Mutating a minibinder against a HAD hydrolase-like protein

The target is a HAD hydrolase-like protein from Enterobacterales.

Target sequence: MHCKALLFDLDGTLVTSLNFVEHSWTRWAEMHGLCALEVRNFLHGKPAISTLRHFLPQASEAELHHQFLALEEYEATHTEGIEALPGASTFLTRLNELEIPWGIVTSGSMKVAAARIRQTGLPLPPS

Starting binder: MTKFDVPFDDASEALVEATRELLEELFGATVTRTERDGVVRLSVTTPGRPARVRTVRVDDDEFLVISA

Predicted structure:
Amino acid sequence: MHCKALLFDLDGTLVTSLNFVEHSWTRWAEMHGLCALEVRNFLHGKPAISTLRHFLPQASEAELHHQFLALEEYEATHTEGIEALPGASTFLTRLNELEIPWGIVTSGSMKVAAARIRQTGLPLPPS
Amino acid sequence: MTKFDVPFDDASEALVEATRELLEELFGATVTRTERDGVVRLSVTTPGRPARVRTVRVDDDEFLVISA
């Protein structure tokens, strides 16, 4: 195995964002008269668009895209209180000092991921 | 309590030790390193905060993906 780098998941691994993800979807579910618990139980491990399509089966693709952009904007602008998990910043700083290549992977939006990285002040990989 | 192995073949010593430190310090794991026939293996036991380590391959390159 020629291991080239360490890749870290962001939400729940490096930052305290899982409650915020569930809050965003709870808010969305309530706006649509949907059961928040049902939505939260379905969303895990799936792209946001798949969850939207599941719960809005009569919506056009244009409406689904609009809902996706609204969720993305809400999450990207509501990052107060998200923190780096214990040890995460120190460890990533150490990887940079040791020049060990690493990166962040996310199943969420890159816009939201970037906002959360900025909020928490996580170190960036060396480039 | 979860137990798993992370094998390393042709990986730098720095990467192997960083992975050990990650698992021990961030996830509270107990990690045992063994080496046989040039292959280093980390045997990992996570008593508390769960950790997952999986290998993703892109062409001839491999990446360790770490998640909680």
């Amino acid at each position: 195995m020629h291991c080239k780098a360490l890749l870290f998941d962001l939400d729940g691994t490096l930052v305290t964002s899982l409650n915020f993800v569930e809050h965003s979807w709870t808010r969305w579910a309530e706006m649509h008269g949907l059961c928040a618990l049902e939505v939260r139980n379905f969303l895990h491990g799936k792209p946001a668009i798949s969850t939207l399509r599941h719960f809005l089966p009569q919506a056009s693709e244009a409406e689904l895209h609009h809902q996706f952009l609204a969720l993305e904007e809400y999450e990207a602008t509501h990052t107060e209180g998200i923190e780096a998990l214990p040890g995460a910043s120190t460890f990533l700083t150490r990887l940079n000092e040791l020049e060990i290549p690493w990166g962040i992977v996310t199943s969420g939006s890159m816009k939201v991921a970037a906002a959360r990285i900025r909020q928490t002040g996580l170190p960036l990989p060396p480039s | 309590m979860t137990k798993f192995d992370v094998p390393f073949d042709d990986a730098s010593e720095a990467l192997v030790e960083a992975t050990r430190e990650l698992l021990e310090e961030l996830f509270g794991a107990t990690v045992t390193r063994t080496e046989r026939d040039g292959v280093v293996r980390l045997s990992v036991t996570t008593p508390g905060r769960p950790a997952r380590v999986r290998t993703v391959r892109v062409d001839d390159d491999e990446f360790l993906v770490i998640s909680a």

All structures and outcomes here are computed predictions, with nothing measured at the bench.

Problem: The binder's helical Leu15 touches target Cys3 and Leu6, and Phe63, in its last strand, lies against target Lys4, Ala5 and Leu7. What does Leu15→Ile/Phe63→Tyr do?

Solution: It scores level with the start and is not kept. Ile15 holds only Cys3, while Tyr63 keeps the same neighbors, so the extra hydroxyl seems to add little.

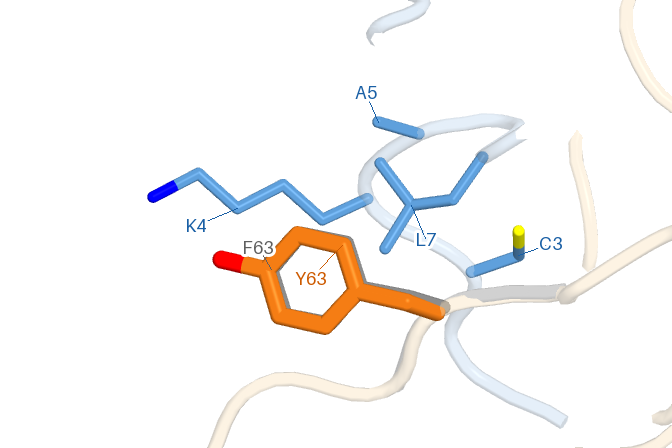
Phe63→Tyr beside target Cys3, Lys4, Ala5 and Leu7, with the old side chain gray, the new one orange and the target blue. Only one of the repeated predictions is pictured each time, with dashes for its possible hydrogen bonds; the text goes by what most predictions agree on, which may be fewer bonds.

Problem: In the binder's helix, Leu26 rests on target Gly87, and in its last strand, Asp61 meets target Lys4. How does Leu26→Lys/Asp61→Asn fare?

Solution: The pair scores below the start and is dropped. No reliable pose emerges, though a charge replacing leucine and an acid lost beside lysine could both hurt.

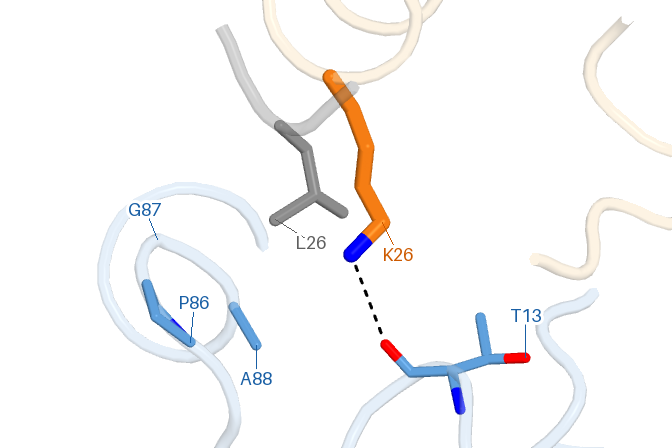
Leu26→Lys with target Thr13, Pro86, Gly87 and Ala88.

Problem: The binder's helical Glu21 forms a salt bridge with target Arg94, while its strand residue Thr45 has no lasting contact. What about Glu21→Asp/Thr45→Ile?

Solution: This scores above the start and becomes the best design so far. The shorter Asp21 loses the bridge and only grazes target Phe91 and Arg94, and Ile45 stays off the interface. The contacts don't explain the gain.

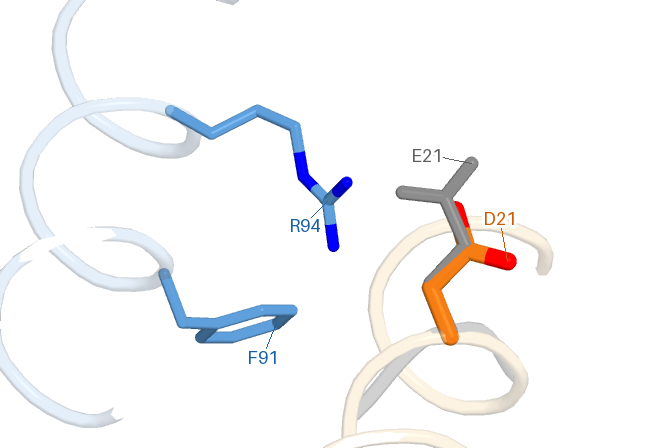
Glu21→Asp near target Phe91 and Arg94.

Problem: Binder Leu22 sits against target Phe8 and Phe91, and binder Glu62 makes backbone hydrogen bonds with target His2 and Lys4. What follows from Leu22→Ala/Glu62→Ala?

Solution: It scores far above the best design so far, and both mutations carry forward. Both alanines keep those contacts, and Ala62 also touches target Met1. Binder Asp21 settles against target Phe91, Leu26 shifts from target Gly87 to Phe8, and Asp10 gains a backbone bond to target Cys3. Smaller side chains may let the binder sit closer, though neither can be credited alone.

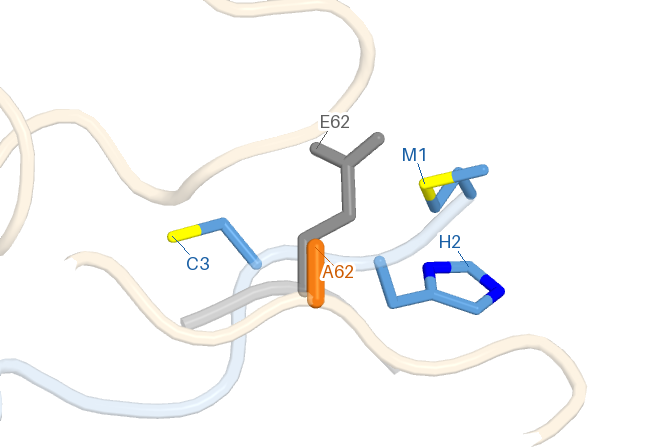
Glu62→Ala with target Met1, His2 and Cys3.

Problem: Along the binder's helix, Asp21 touches target Phe91 and Glu25 pairs with target Arg94. Where does Asp21→Glu/Glu25→Val land?

Solution: It ties with the best design so far, which stays. Val25 meets target Gly87 and Glu21 takes over the salt bridge, so one acid may be covering for the other.

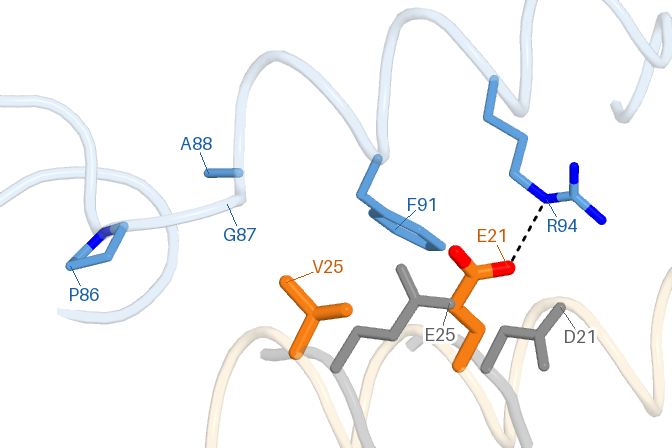
Glu25→Val and Asp21→Glu with target Pro86, Gly87, Ala88, Phe91 and Arg94.

Problem: Binder Asp21 leans on target Phe91, and binder Phe63 covers target Lys4, Ala5 and Leu7. What does Asp21→Glu/Phe63→Ala bring?

Solution: There is no clear change, and neither mutation is kept. Glu21 stays on Phe91, and Ala63 still reaches Ala5 and Leu7, suggesting the ring is dispensable.

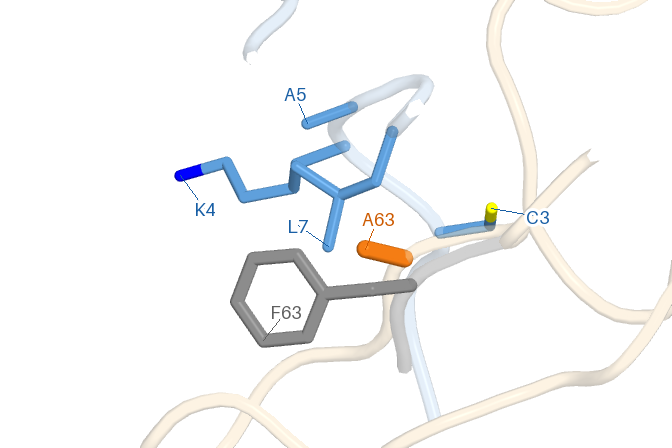
Phe63→Ala with target Cys3, Lys4, Ala5 and Leu7.

Problem: Binder Ala18 touches target Ile100, and the binder's loop residue Arg49 hydrogen-bonds to the backbone of target Gly12 and Thr13. Binder Leu64 contacts target Cys3 and Leu6 while pairing its backbone with Ala5 and Leu7. How does Ala18→Lys/Arg49→Lys/Leu64→His do?

Solution: It falls far below the best design so far and is discarded. The complex cannot be placed with confidence, but polar groups at two hydrophobic sites are plausible causes.

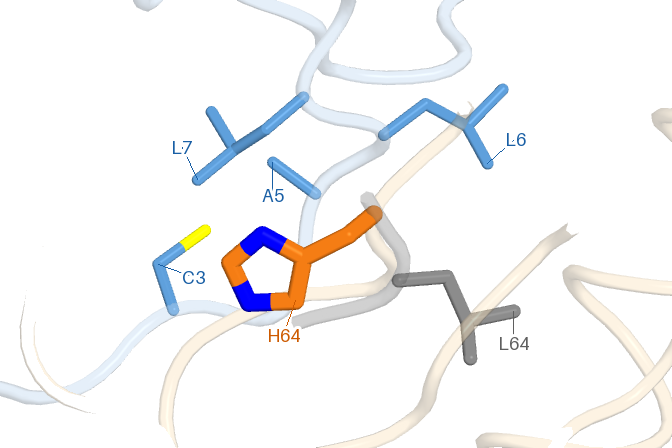
Leu64→His among target Cys3, Ala5, Leu6 and Leu7.

Problem: Binder Glu25 bridges to target Arg94, while Asp59, in a binder loop, has no regular partner. What happens with Glu25→Val/Asp59→Gly?

Solution: The variant scores about level and is set aside. Val25 again meets target Gly87, and Gly59 makes no steady contact. With no replacement bridge this time, the ion pair looks optional, perhaps offset by new contacts from binder Leu26 and Phe27 to target Leu14 and Thr13.

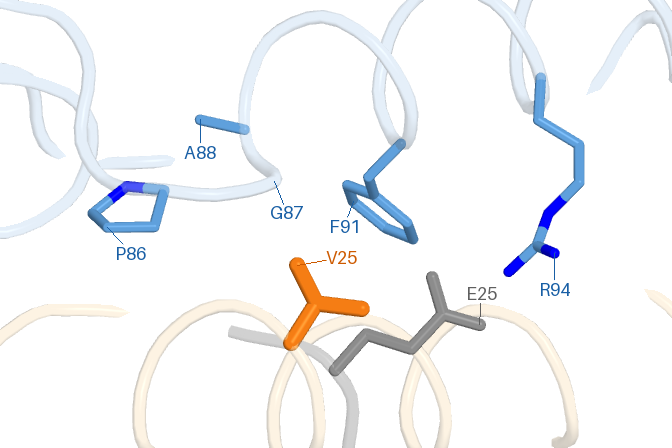
Glu25→Val with target Pro86, Gly87, Ala88, Phe91 and Arg94.

Problem: The binder's loop residue Asp10 hydrogen-bonds to target His2 and Cys3, its Phe27 brushes target Thr13, and its Ala62 lies against target Met1 while bonding to His2 and Lys4. What comes of Asp10→Pro/Phe27→Leu/Ala62→Gly?

Solution: The result is far below the best design so far, with no dependable pose, and is dropped. Proline lacks a backbone NH and glycine loosens strands, so either could disturb the pairing with the target's first residues.

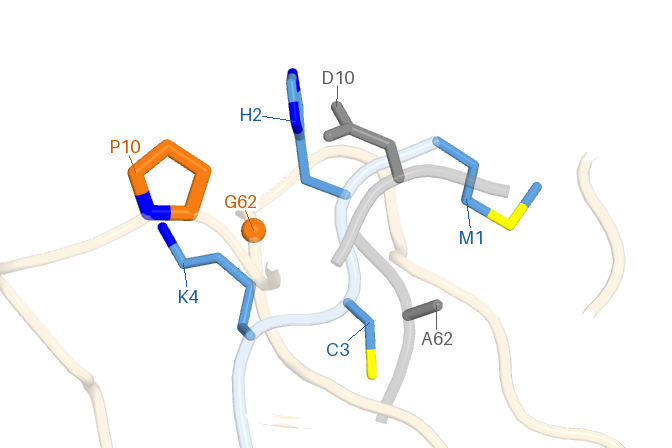
Ala62→Gly and Asp10→Pro, laid onto the earlier design's pose, with target Met1, His2, Cys3 and Lys4.

Problem: The binder's own Met1 and Asp59 have no lasting target contacts, while its Phe63 touches target Lys4, Ala5 and Leu7. How does Met1→Gln/Asp59→Gly/Phe63→Ala compare?

Solution: It scores above the best design so far and replaces it. Gln1 and Gly59 remain off the interface, Ala63 keeps Ala5 and Leu7, and binder Asp10 adds a backbone bond to target His2. The last two mutations each appeared in a tie earlier, so the source of the gain is unclear.

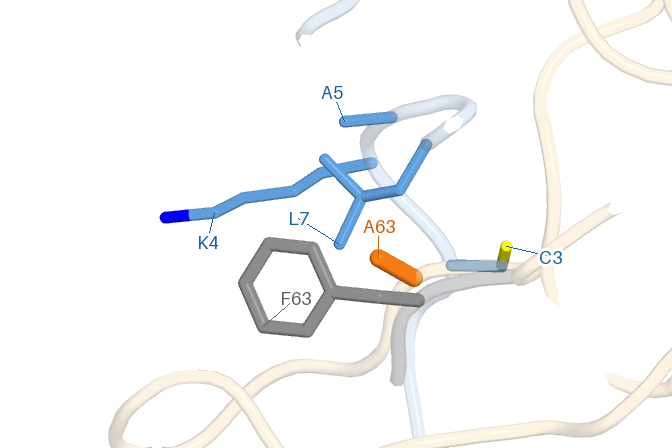
Phe63→Ala alongside target Cys3, Lys4, Ala5 and Leu7.

Problem: Binder Asp10 bonds to target His2 and Cys3, and binder Leu15 nestles against target Cys3, Ala5 and Leu6. Binder Ile66 touches target Phe8 and pairs with the backbone of Leu7 and Asp9. What about Asp10→Asn/Leu15→Lys/Ile66→Asp?

Solution: This scores far below the best design so far and is not kept. No trustworthy pose is found, likely because two hydrophobic contacts now carry charges, which are costly to bury.

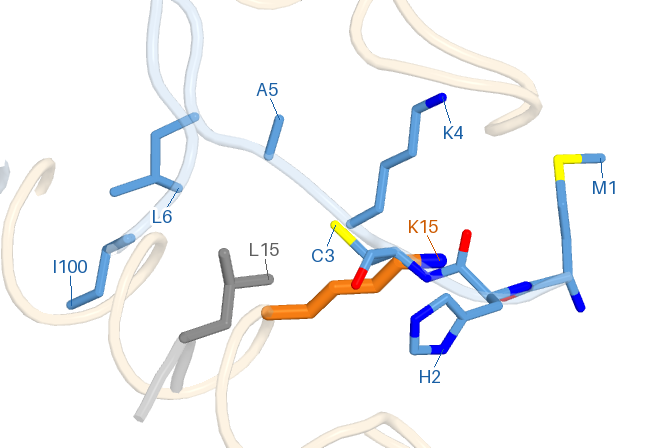
Leu15→Lys, laid onto the earlier design's pose, with target Met1 through Leu6 and Ile100.

Problem: On the binder's helix, Ala18 touches target Ile100 and Glu25 pairs with target Arg94. What does Ala18→Lys/Glu25→Ser do?

Solution: It comes in below the best design so far, which stands. Lys18 reaches target Leu95, Leu98 and Ile100 but brings its positive charge near Arg94, while Ser25 only skims target Pro86 and Phe91. Since valine was tolerated at 25, repulsion from the lysine is the likelier cause.

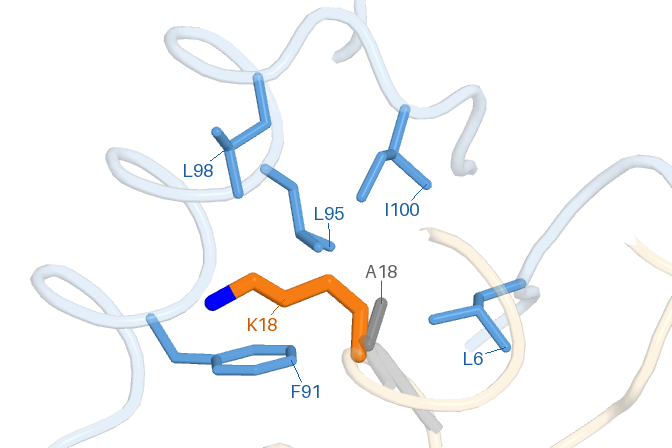
Ala18→Lys with target Leu6, Phe91, Leu95, Leu98 and Ile100.

Problem: Binder Asp21 touches target Phe91, and binder Ala62 sits by target Met1 and Cys3. How does Asp21→Thr/Ala62→Val fare?

Solution: It matches the best design so far and is not adopted. Both residues keep those contacts, and Val62 preserves the backbone pairing, so these sites appear to accept modest changes.

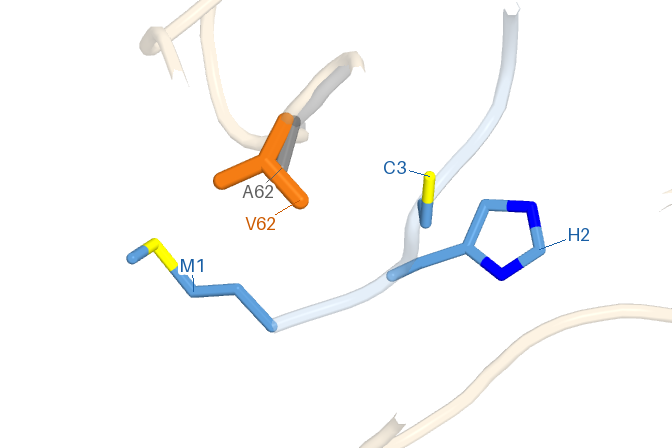
Ala62→Val with target Met1, His2 and Cys3.

Problem: Binder Ala22 faces target Phe8 and Phe91, Glu25 bridges to target Arg94, and Ala63 touches target Ala5 and Leu7. Where does Ala22→Ser/Glu25→Phe/Ala63→Glu land?

Solution: Far below the best design so far, so it is dropped. Ser22 and Glu63 keep the same neighbors, while Phe25 trades the bridge for target Gly87 and Phe91, and binder Leu26 loses Phe91. Polar groups on hydrophobic surfaces, or crowding by the new ring, could be responsible.

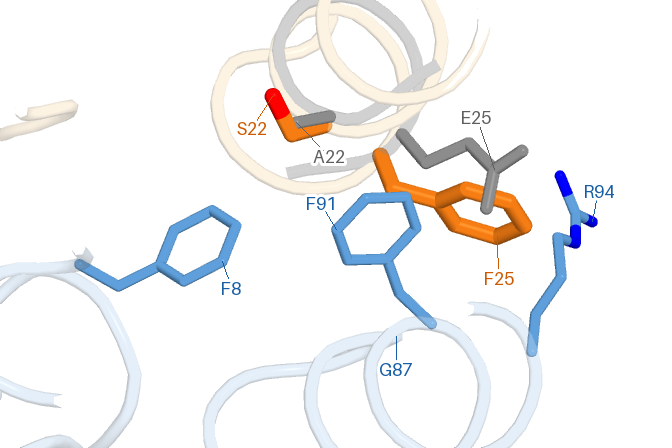
Glu25→Phe and Ala22→Ser with target Phe8, Gly87, Phe91 and Arg94.

Problem: Binder Ala22 contacts target Phe8 and Phe91, and the binder's loop residue Asp60 grazes target Met1. What follows from Ala22→Gly/Asp60→Thr?

Solution: The two designs score about alike, and the earlier one stays. Gly22 only brushes target Phe91 and Arg94, and Thr60 still grazes Met1. Binder Ile66 now reaches Phe91, perhaps making up for the missing methyl group.

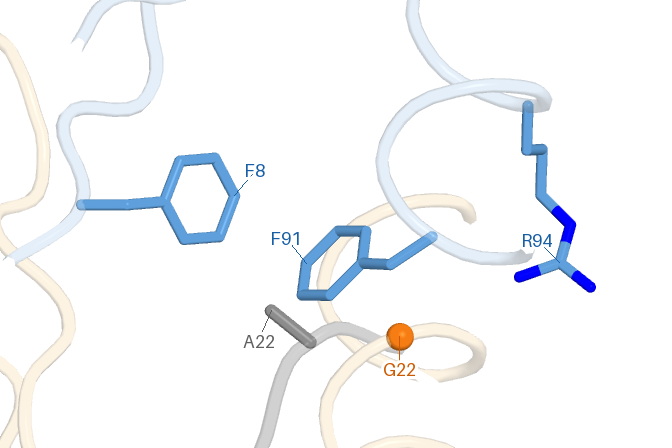
Ala22→Gly near target Phe8, Phe91 and Arg94.

Problem: Binder Asp10 bonds to target His2 and Cys3, Ala22 meets target Phe8 and Phe91, and Ser67, in the last strand, touches target Asp9. What about Asp10→Met/Ala22→Leu/Ser67→Leu?

Solution: The trio scores far below the best design so far and is discarded. Met10 loses the side-chain bond to His2 and the backbone bond to Cys3, and Leu67 sits against the charged Asp9. Leu22 still touches both rings, but binder Ala18, Asp21 and Leu26 each lose a contact, as if its bulk props the helix away.

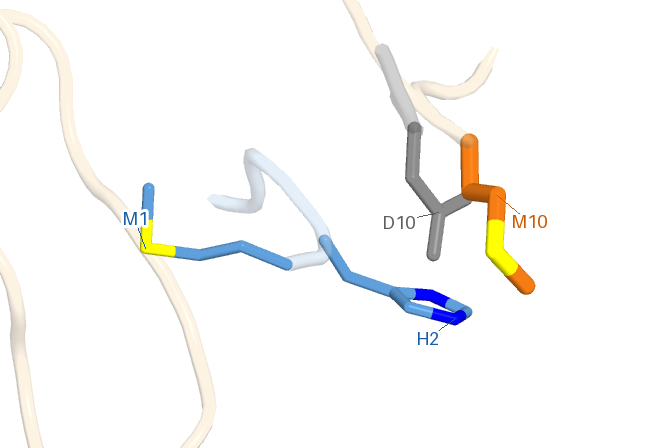
Asp10→Met beside target Met1 and His2.

Problem: Binder Asp21 touches target Phe91, Arg49 bonds to the backbone of target Gly12, and Asp61 lies against target His2 and Lys4. How does Asp21→Glu/Arg49→Asp/Asp61→Gln do?

Solution: It ends far below the best design so far and is not kept. Glu21 gains a bridge to target Arg94, but Asp49 loses its hold and Gln61 keeps only Lys4. Glu21 featured in two ties, so the charge changes at 49 and 61 are the likelier causes.

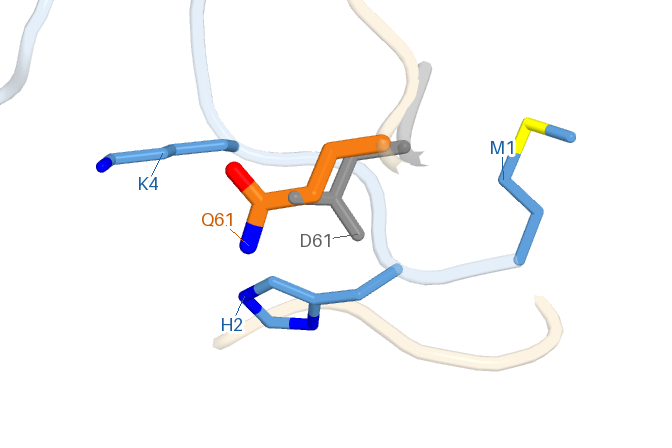
Asp61→Gln with target Met1, His2 and Lys4.

The best design overall comes from the tenth step and scores far above the start, with a confidently predicted interface. It carries Met1→Gln/Glu21→Asp/Leu22→Ala/Thr45→Ile/Asp59→Gly/Glu62→Ala/Phe63→Ala.

Final binder: QTKFDVPFDDASEALVEATRDALEELFGATVTRTERDGVVRLSVITPGRPARVRTVRVGDDAALVISA

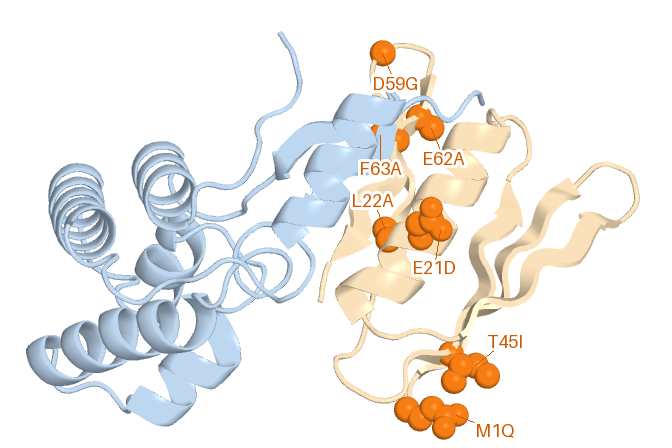
The final complex, with the target pale blue, the binder pale orange and side chains that differ from the start as orange spheres.

The predictions favor a binder whose strand, at positions 62 to 66, pairs backbone to backbone with the target between His2 and Asp9. Alanine or valine suits binder position 62, and 63 needs no ring. Hydrophobic Leu15, Leu26, Leu64 and Ile66 cover target Cys3, Leu6, Phe8 and Phe91, with small residues at binder positions 18 and 22 facing target Ile100 and the two phenylalanines.

Around this core, the predictions favor keeping binder Asp10 by target His2, Asp61 by target Lys4 and Arg49 by target Gly12, although each was only changed alongside other residues. A salt bridge to target Arg94 appears optional. They disfavor charges on the hydrophobic contacts, lysine near target Arg94, bulk at binder position 22, and changes likely to disturb the backbone pairing.